# Mutating a nanobody against a VapC family toxin

The target was a type II toxin-antitoxin system VapC family toxin from an unclassified Nitrosomonas, possibly a single domain of it.

Target sequence: MNITADTNVLVRACVQDDAQQAQLAADMLRKARRIAVSSTTLCEFVWVLKRAYQYTDADIAKAIRLLIHSKNVVCDMPAIELGLAVFEQGGDFADGIIAFSGVSLGAAEFVSFDKRAVNTLKAQRKKARLLGQK

Starting nanobody, numbered sequentially along the chain: QVQLVESGGGLVQAGGSLRLSCVVSGSISDINNVGWYRQAPGKQRELVAAINSFGITNYVDSVKGRFTISKDNAKKTVYLQMNSLKPEDTADYFCNLMLIFGLGDDVWGQGTQVTVSS

Predicted complex (target, then binder):
Amino acid sequence: MNITADTNVLVRACVQDDAQQAQLAADMLRKARRIAVSSTTLCEFVWVLKRAYQYTDADIAKAIRLLIHSKNVVCDMPAIELGLAVFEQGGDFADGIIAFSGVSLGAAEFVSFDKRAVNTLKAQRKKARLLGQK
Amino acid sequence: QVQLVESGGGLVQAGGSLRLSCVVSGSISDINNVGWYRQAPGKQRELVAAINSFGITNYVDSVKGRFTISKDNAKKTVYLQMNSLKPEDTADYFCNLMLIFGLGDDVWGQGTQVTVSS
């Protein structure tokens, strides 16, 4: 069976704070022939683990890498790799996803008021511009 | 490679206590959810308690209030403190490194026997 995994299924299978729901989620993910994991779902997954469960960025990145390298998971690898690269430099995972999605739609440059977003993308050799403010 | 070694089982009278230890070795500083499972003769293995890398714990209802799972990250050890033991708790106890998302092969220890006599 080919499925799309919702954020709450990934969270239950990762955090395992409810044993019954964790087992149900893990069994479904194990049995599925293909699991589609969207970049949007991963952005939400990161947010939930940071805000609701106080996971460290290092632990979240490890969880994402375990998931996307599984043989039955299908995802937008280039987008997620940029998200992880930004995230591992102290930026926001979603900024990497946003920047990659923009390039896929034909954008030449990422623009933001957020200095950290711009700097972490520049460190990944992406064209980014900080808009002025005082 | 990751290995799990349980210890602390034995024979105890009902109402007594035991503390099981699961020592985790290998390259696993990366995390994980560790669960204690038990299997009585002729029955399927069942989850007893789990603790994740953040320290969130979970218990099956039949042991709540009697069993406590904890960990010591410096010693790479997960403990199961079992108090107020009942004959129904008699089983082989296994620790398990549960891979998150259920993806990949689980790691199990060899087990330690707990026998609770009346």

All structures and effects described here were predicted by computer, not measured.

Mutant 1. Changing Phe101 to Tyr and Leu103 to Lys in the nanobody's CDR3 gave a large predicted loss against the starting design, the first reference. Phe101 had nestled among the toxin's Leu10, Ala13, Cys14, Leu29, Phe45, Ala63 and Leu67, while Leu103 lay against Leu29 and Ser70. A hydroxyl and a charge may have suited this greasy patch poorly, though the mutant could not be placed reliably on the toxin.

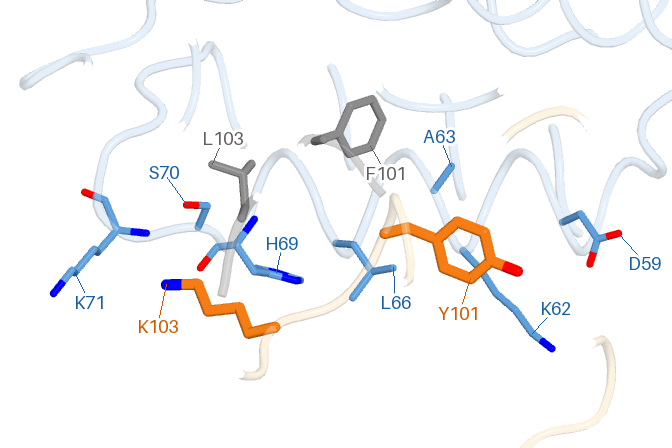
Phe101 to Tyr and Leu103 to Lys, overlaid on the reference pose near toxin Ala63, Leu66 and Ser70, with old side chains gray, new ones orange and target residues blue. These views use one predicted model apiece and draw its polar contacts as dashes; the description keeps to bonds found in a majority of the models.

Mutant 2. With Phe54 to Met and Ile56 to Leu in CDR2, plus Phe101 to Tyr, predicted binding was weaker. Phe54 had rested on the toxin's Tyr55, and Ile56 on its Asp17. Both CDR2 replacements stayed hydrophobic, which cast some suspicion on Tyr101, but the pose was too uncertain to tell.

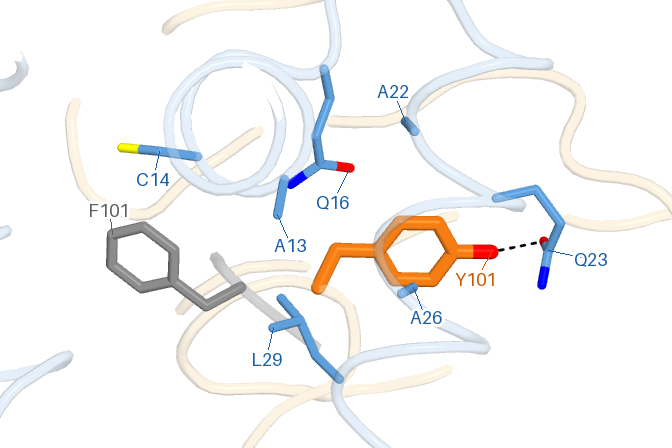
Phe101 to Tyr, with toxin Ala13, Cys14 and Leu29.

Mutant 3. Asn33 to His in CDR1 and Gly102 to Tyr in CDR3 lowered predicted affinity. Asn33 had hydrogen-bonded to the toxin's Gln16, and the backbone of Gly102 to Arg30. Either new ring could have crowded these polar contacts, although no dependable pose emerged.

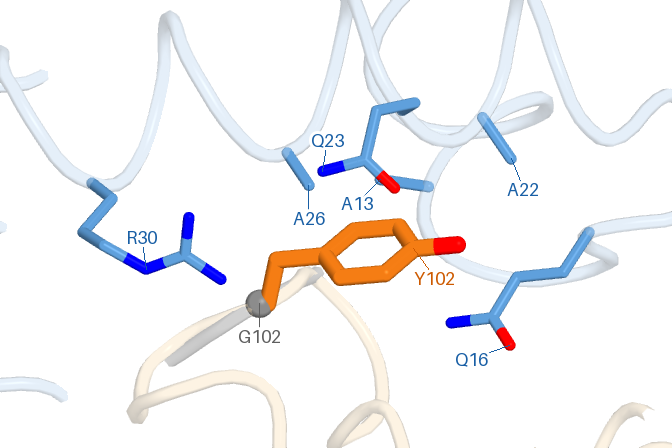
Gly102 to Tyr, with toxin Ala26 and Arg30.

Mutant 4. The predicted effect of Gly102 to Ser with Leu103 to Asn was strongly negative, and the model could not settle on a complex. Asparagine offered little to replace leucine's nonpolar contact with the toxin's Leu29. Even a small serine may also have restricted a backbone shape that glycine allowed.

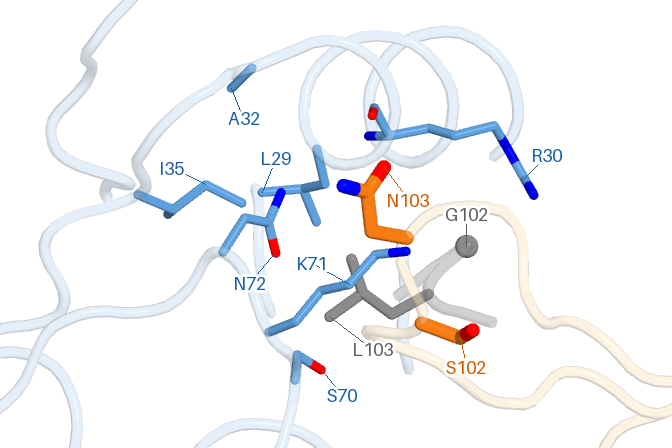
Gly102 to Ser and Leu103 to Asn, with toxin Leu29, Arg30 and Ser70.

Mutant 5. Asp30 to Ser in CDR1, Asn58 to Ile in CDR2 and Gly102 to Leu produced a large predicted loss. Asp30 had formed a salt bridge with the toxin's Lys62. Asn58 had lain along its Asp17 to Ala19 stretch, making a hydrogen bond to the Asp17 backbone that isoleucine's side chain could not supply. With three mutations and an unreliable pose, the cause stayed open.

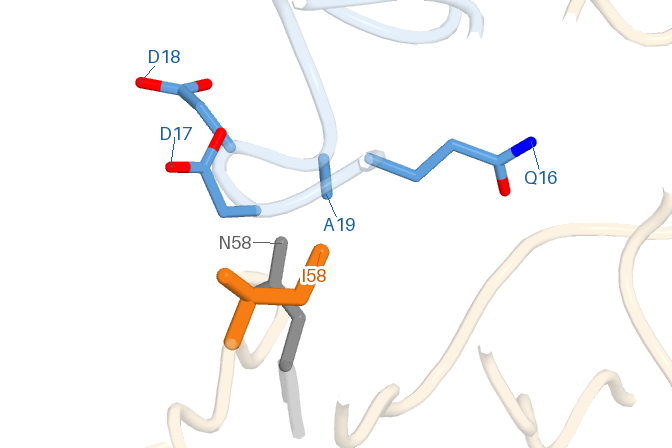
Asn58 to Ile, with toxin Asp17, Asp18 and Ala19.

Mutant 6. Predicted binding weakened with Phe54 to Trp and Phe101 to Ile. The first put a bulkier ring where the nanobody had met the toxin's Tyr55. The second kept position 101 hydrophobic but shortened its reach, so pocket shape may have mattered as well as greasiness. The new contacts could not be established.

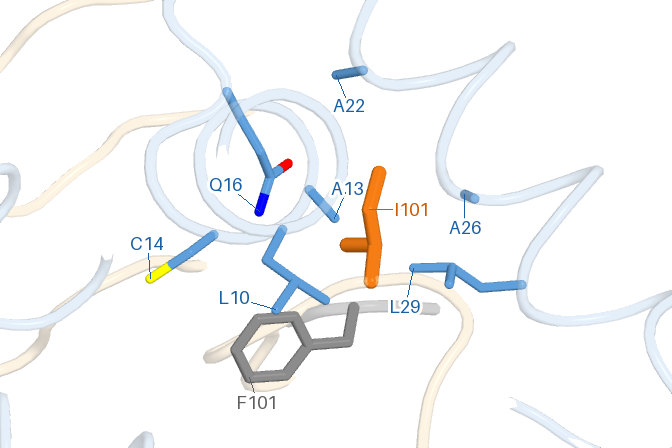
Phe101 to Ile, with toxin Leu10, Ala13, Cys14 and Leu29.

Mutant 7. Phe101 to Leu and Gly102 to Glu made predicted affinity much lower. Leucine probably filled the toxin's pocket less fully than the flat ring had. Glutamate might have paired with the toxin's Arg30, but no convincing complex formed to support that idea.

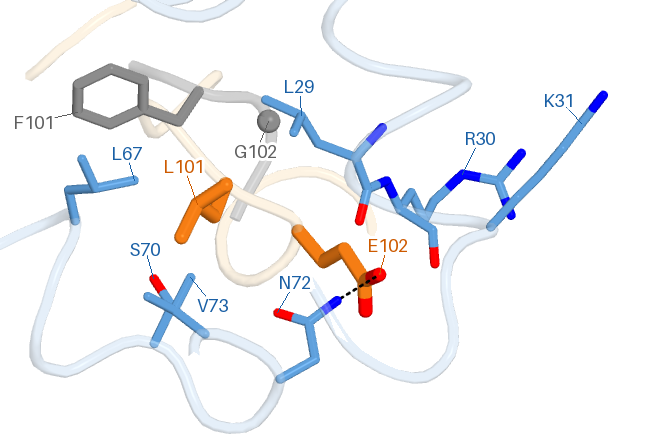
Phe101 to Leu and Gly102 to Glu, with toxin Leu29, Arg30 and Leu67.

Mutant 8. Combining Asn52 to Glu in CDR2 with Phe101 to Tyr had a strongly negative predicted effect. Asn52 had hydrogen-bonded to the backbone of the toxin's Val15. Glutamate lacked the amide's hydrogen bond donor and brought negative charge toward a region containing Asp17 and Asp18. That may have added to any cost of Tyr101, though the pose was unresolved.

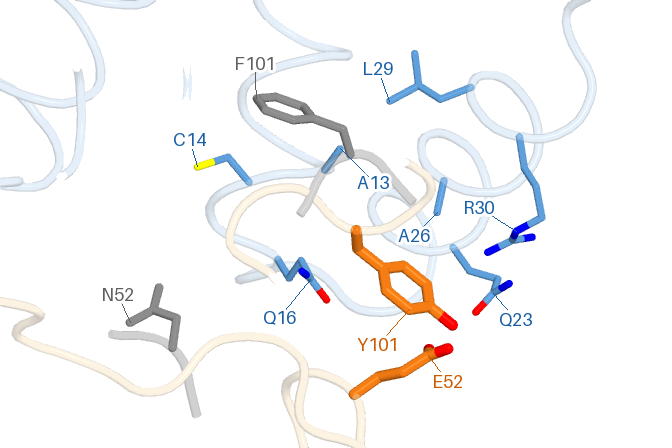
Asn52 to Glu and Phe101 to Tyr, with toxin Ala13, Cys14 and Gln16.

Mutant 9. Leu99 to Thr and Gly102 to Pro, both in CDR3, left predicted binding far weaker and the complex ill defined. Leu99 had only grazed the toxin's Gln16. Proline, which locks the backbone and lacks an amide hydrogen, seemed the likelier problem at the point where the loop had bonded to Arg30.

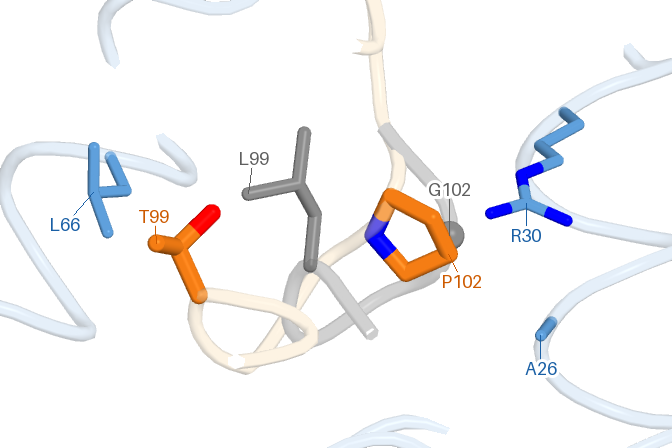
Leu99 to Thr and Gly102 to Pro, with toxin Ala26, Arg30 and Leu66.

Mutant 10. Leu99 to Phe with Phe101 to Tyr brought a predicted loss. The larger residue at 99, on the fringe of the contact with the toxin's Gln16, yielded no trustworthy pose. Tyr101 had now accompanied several different mutations in losses, suggesting that its hydroxyl fitted the pocket badly.

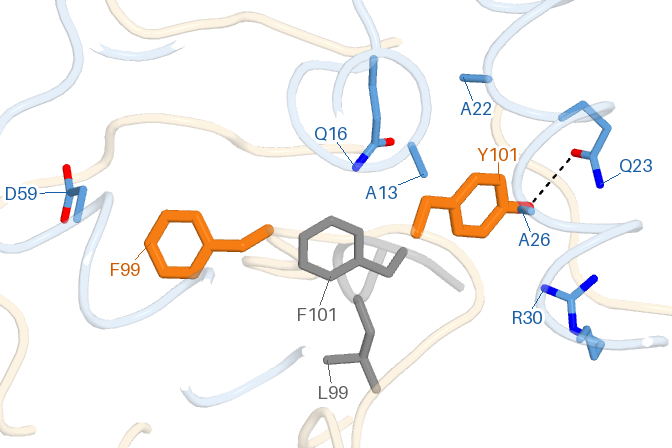
Leu99 to Phe and Phe101 to Tyr, with toxin Ala13, Gln16 and Ala26.

Mutant 11. Phe54 to Leu, together with Asp106 to Arg in CDR3, gave a large predicted gain and became the reference. Leu54 touched the toxin's Tyr53 as well as Tyr55. The nanobody's Ile31 gained contacts with Tyr55 and Asp59, and its Asn33 bonded to the Val15 backbone. Asp106 had only brushed the toxin's Arg30, and Arg106 found no consistent partner, so contacts did not explain its role. The smaller leucine may have let the loops settle closer, but the credit belonged to the pair.

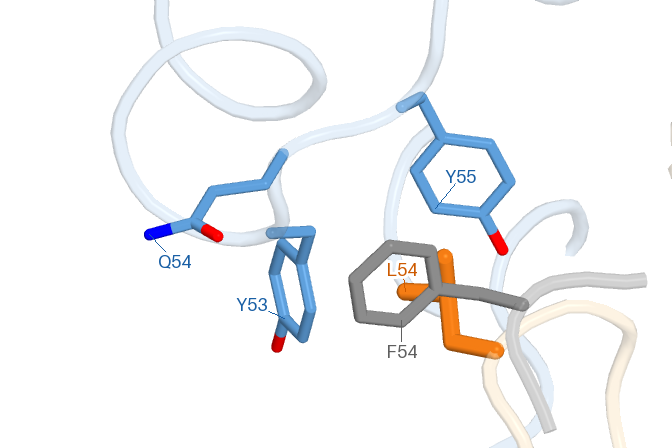
Phe54 to Leu, with toxin Tyr53 and Tyr55.

Mutant 12. Asp30 to Leu and the reversal of Leu54 to Phe made predicted affinity much lower than the new reference's. Leu30 gave up the salt bridge to the toxin's Lys62, bonding to Asp59 only through its backbone. Phe54 still touched both tyrosines, and Ile31 reached Ala63, but the nanobody's Asn33 and Asn52 lost hydrogen bonds to the backbones of Cys14 and Val15, respectively. A greasy residue between charged neighbors, or a shift caused by the ring, could have been responsible.

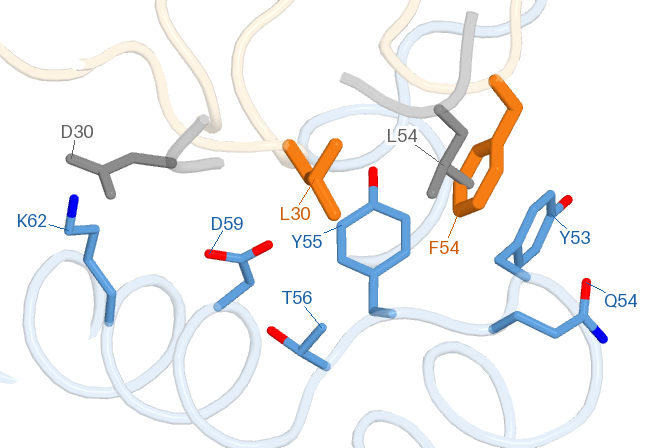
Asp30 to Leu and Leu54 to Phe, with toxin Tyr53, Tyr55, Asp59 and Lys62.

Mutant 13. For Asp30 to Ser with Ile56 to Thr, the predicted effect was positive, and both were carried into the next reference. Ser30 traded the salt bridge for hydrogen bonds to the toxin's Asp59 and Lys62, while Thr56 touched Asp17 more lightly than isoleucine had. The gain came despite losing the Ile31 contact with Tyr55 and the Asn33 bond to Val15. A neutral hydroxyl plausibly suited a site with both charges, which hinted that mutant 5 had suffered from its other mutations.

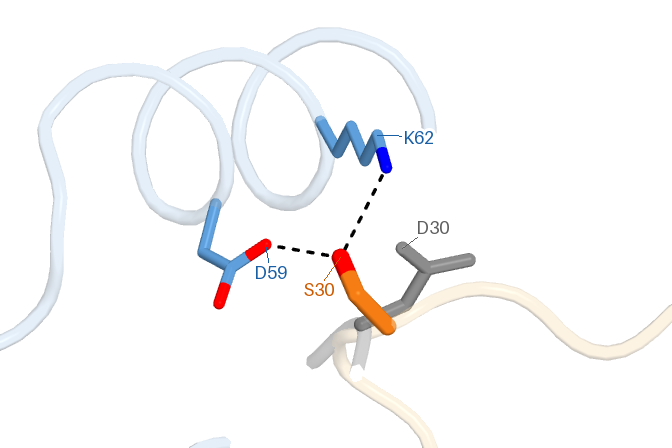
Asp30 to Ser, with toxin Asp59 and Lys62.

Mutant 14. Phe101 to Tyr and Gly102 to Trp caused a large predicted loss. The reference still had Phe101 in the toxin's pocket and the Gly102 backbone bonded to Arg30. Adding a hydroxyl and a bulky ring presumably disturbed that fit, and no credible pose remained.

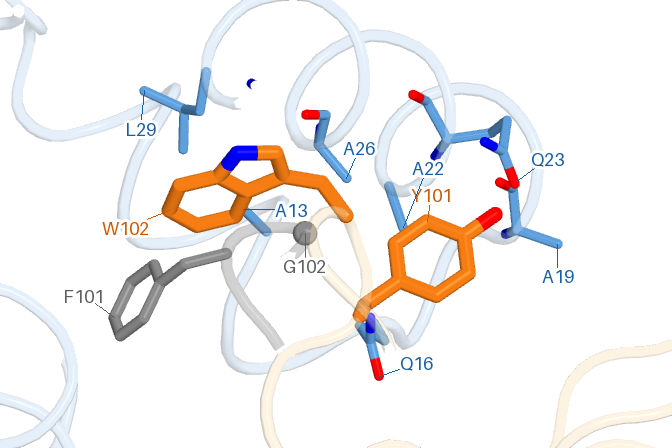
Phe101 to Tyr and Gly102 to Trp, overlaid on the reference pose near toxin Ala13, Leu29 and Arg30.

Mutant 15. Ile31 to Leu and Asn33 to Gly in CDR1, with Ile100 to Val in CDR3, strengthened predicted binding and were kept. Leu31 preserved contacts with the toxin's Asp59, Lys62 and Ala63, as did Val100 with Cys14 and Leu66. Gly33 gave up asparagine's bond to Cys14 and held Gln16 through its backbone. The nanobody's Asn52 now lay against Gln16, Met98 replaced Leu99 in a backbone bond to it, and Asn58 bonded to the Asp17 backbone, while Leu54 lost touch with Tyr53. Removing the side chain at 33 may have made room around Gln16, though no mutation was tested alone.

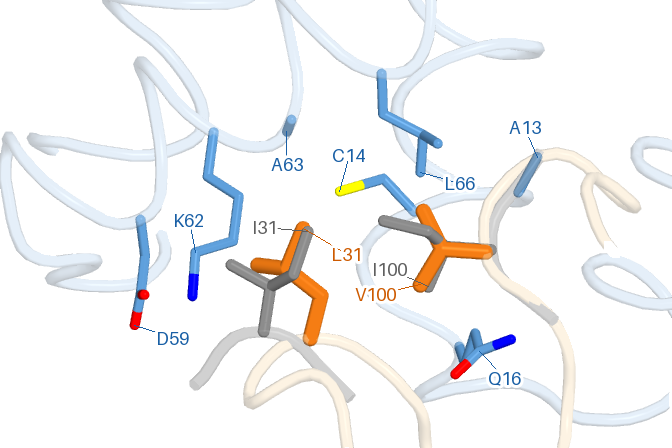
Ile31 to Leu and Ile100 to Val, with toxin Cys14, Asp59, Lys62, Ala63 and Leu66.

Mutant 15 was the best design overall, with a confidently modelled interface and much stronger predicted binding than the start. It carried Ser30, Leu31, Gly33, Leu54, Thr56, Val100 and Arg106.

Final sequence: QVQLVESGGGLVQAGGSLRLSCVVSGSISSLNGVGWYRQAPGKQRELVAAINSLGTTNYVDSVKGRFTISKDNAKKTVYLQMNSLKPEDTADYFCNLMLVFGLGDRVWGQGTQVTVSS

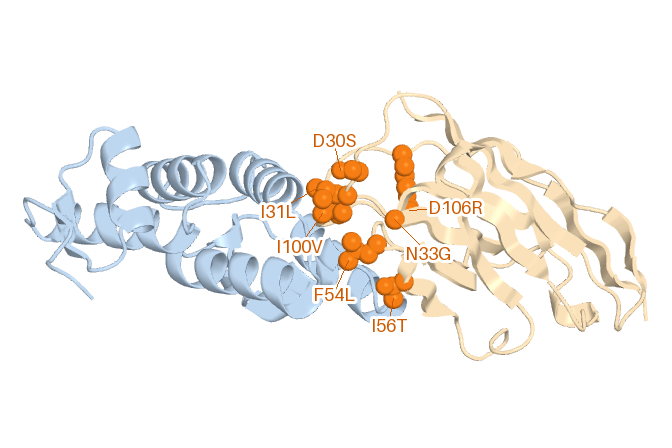
The final complex, with the toxin pale blue, the nanobody pale orange and the side chains that differed from the start as orange spheres.

For this toxin, the predictions favored a hydrophobic CDR3 anchor: Phe101 in the helical pocket, flanked by Val100 and Leu103, with Gly102 bonding to the toxin's Arg30 through its backbone. Along the toxin's Val15 to Ala19 stretch, they favored hydrogen bonds from the amides of Asn52 and Asn58 and the backbones of Gly33 and Met98. They also favored small, polar Ser30 between the toxin's Asp59 and Lys62, Leu31 beside it, and aliphatic Leu54 against Tyr55. Thr56 and Arg106 came with predicted gains, but their own roles were unclear.

The predictions argued against replacing Phe101 or Gly102, putting polar residues at 103, giving up the amides at 52 and 58, or pairing a greasy residue at 30 with a ring at 54. Every mutant combined mutations, so the advice was firmest at 101 and 102, where varied replacements always accompanied a predicted loss.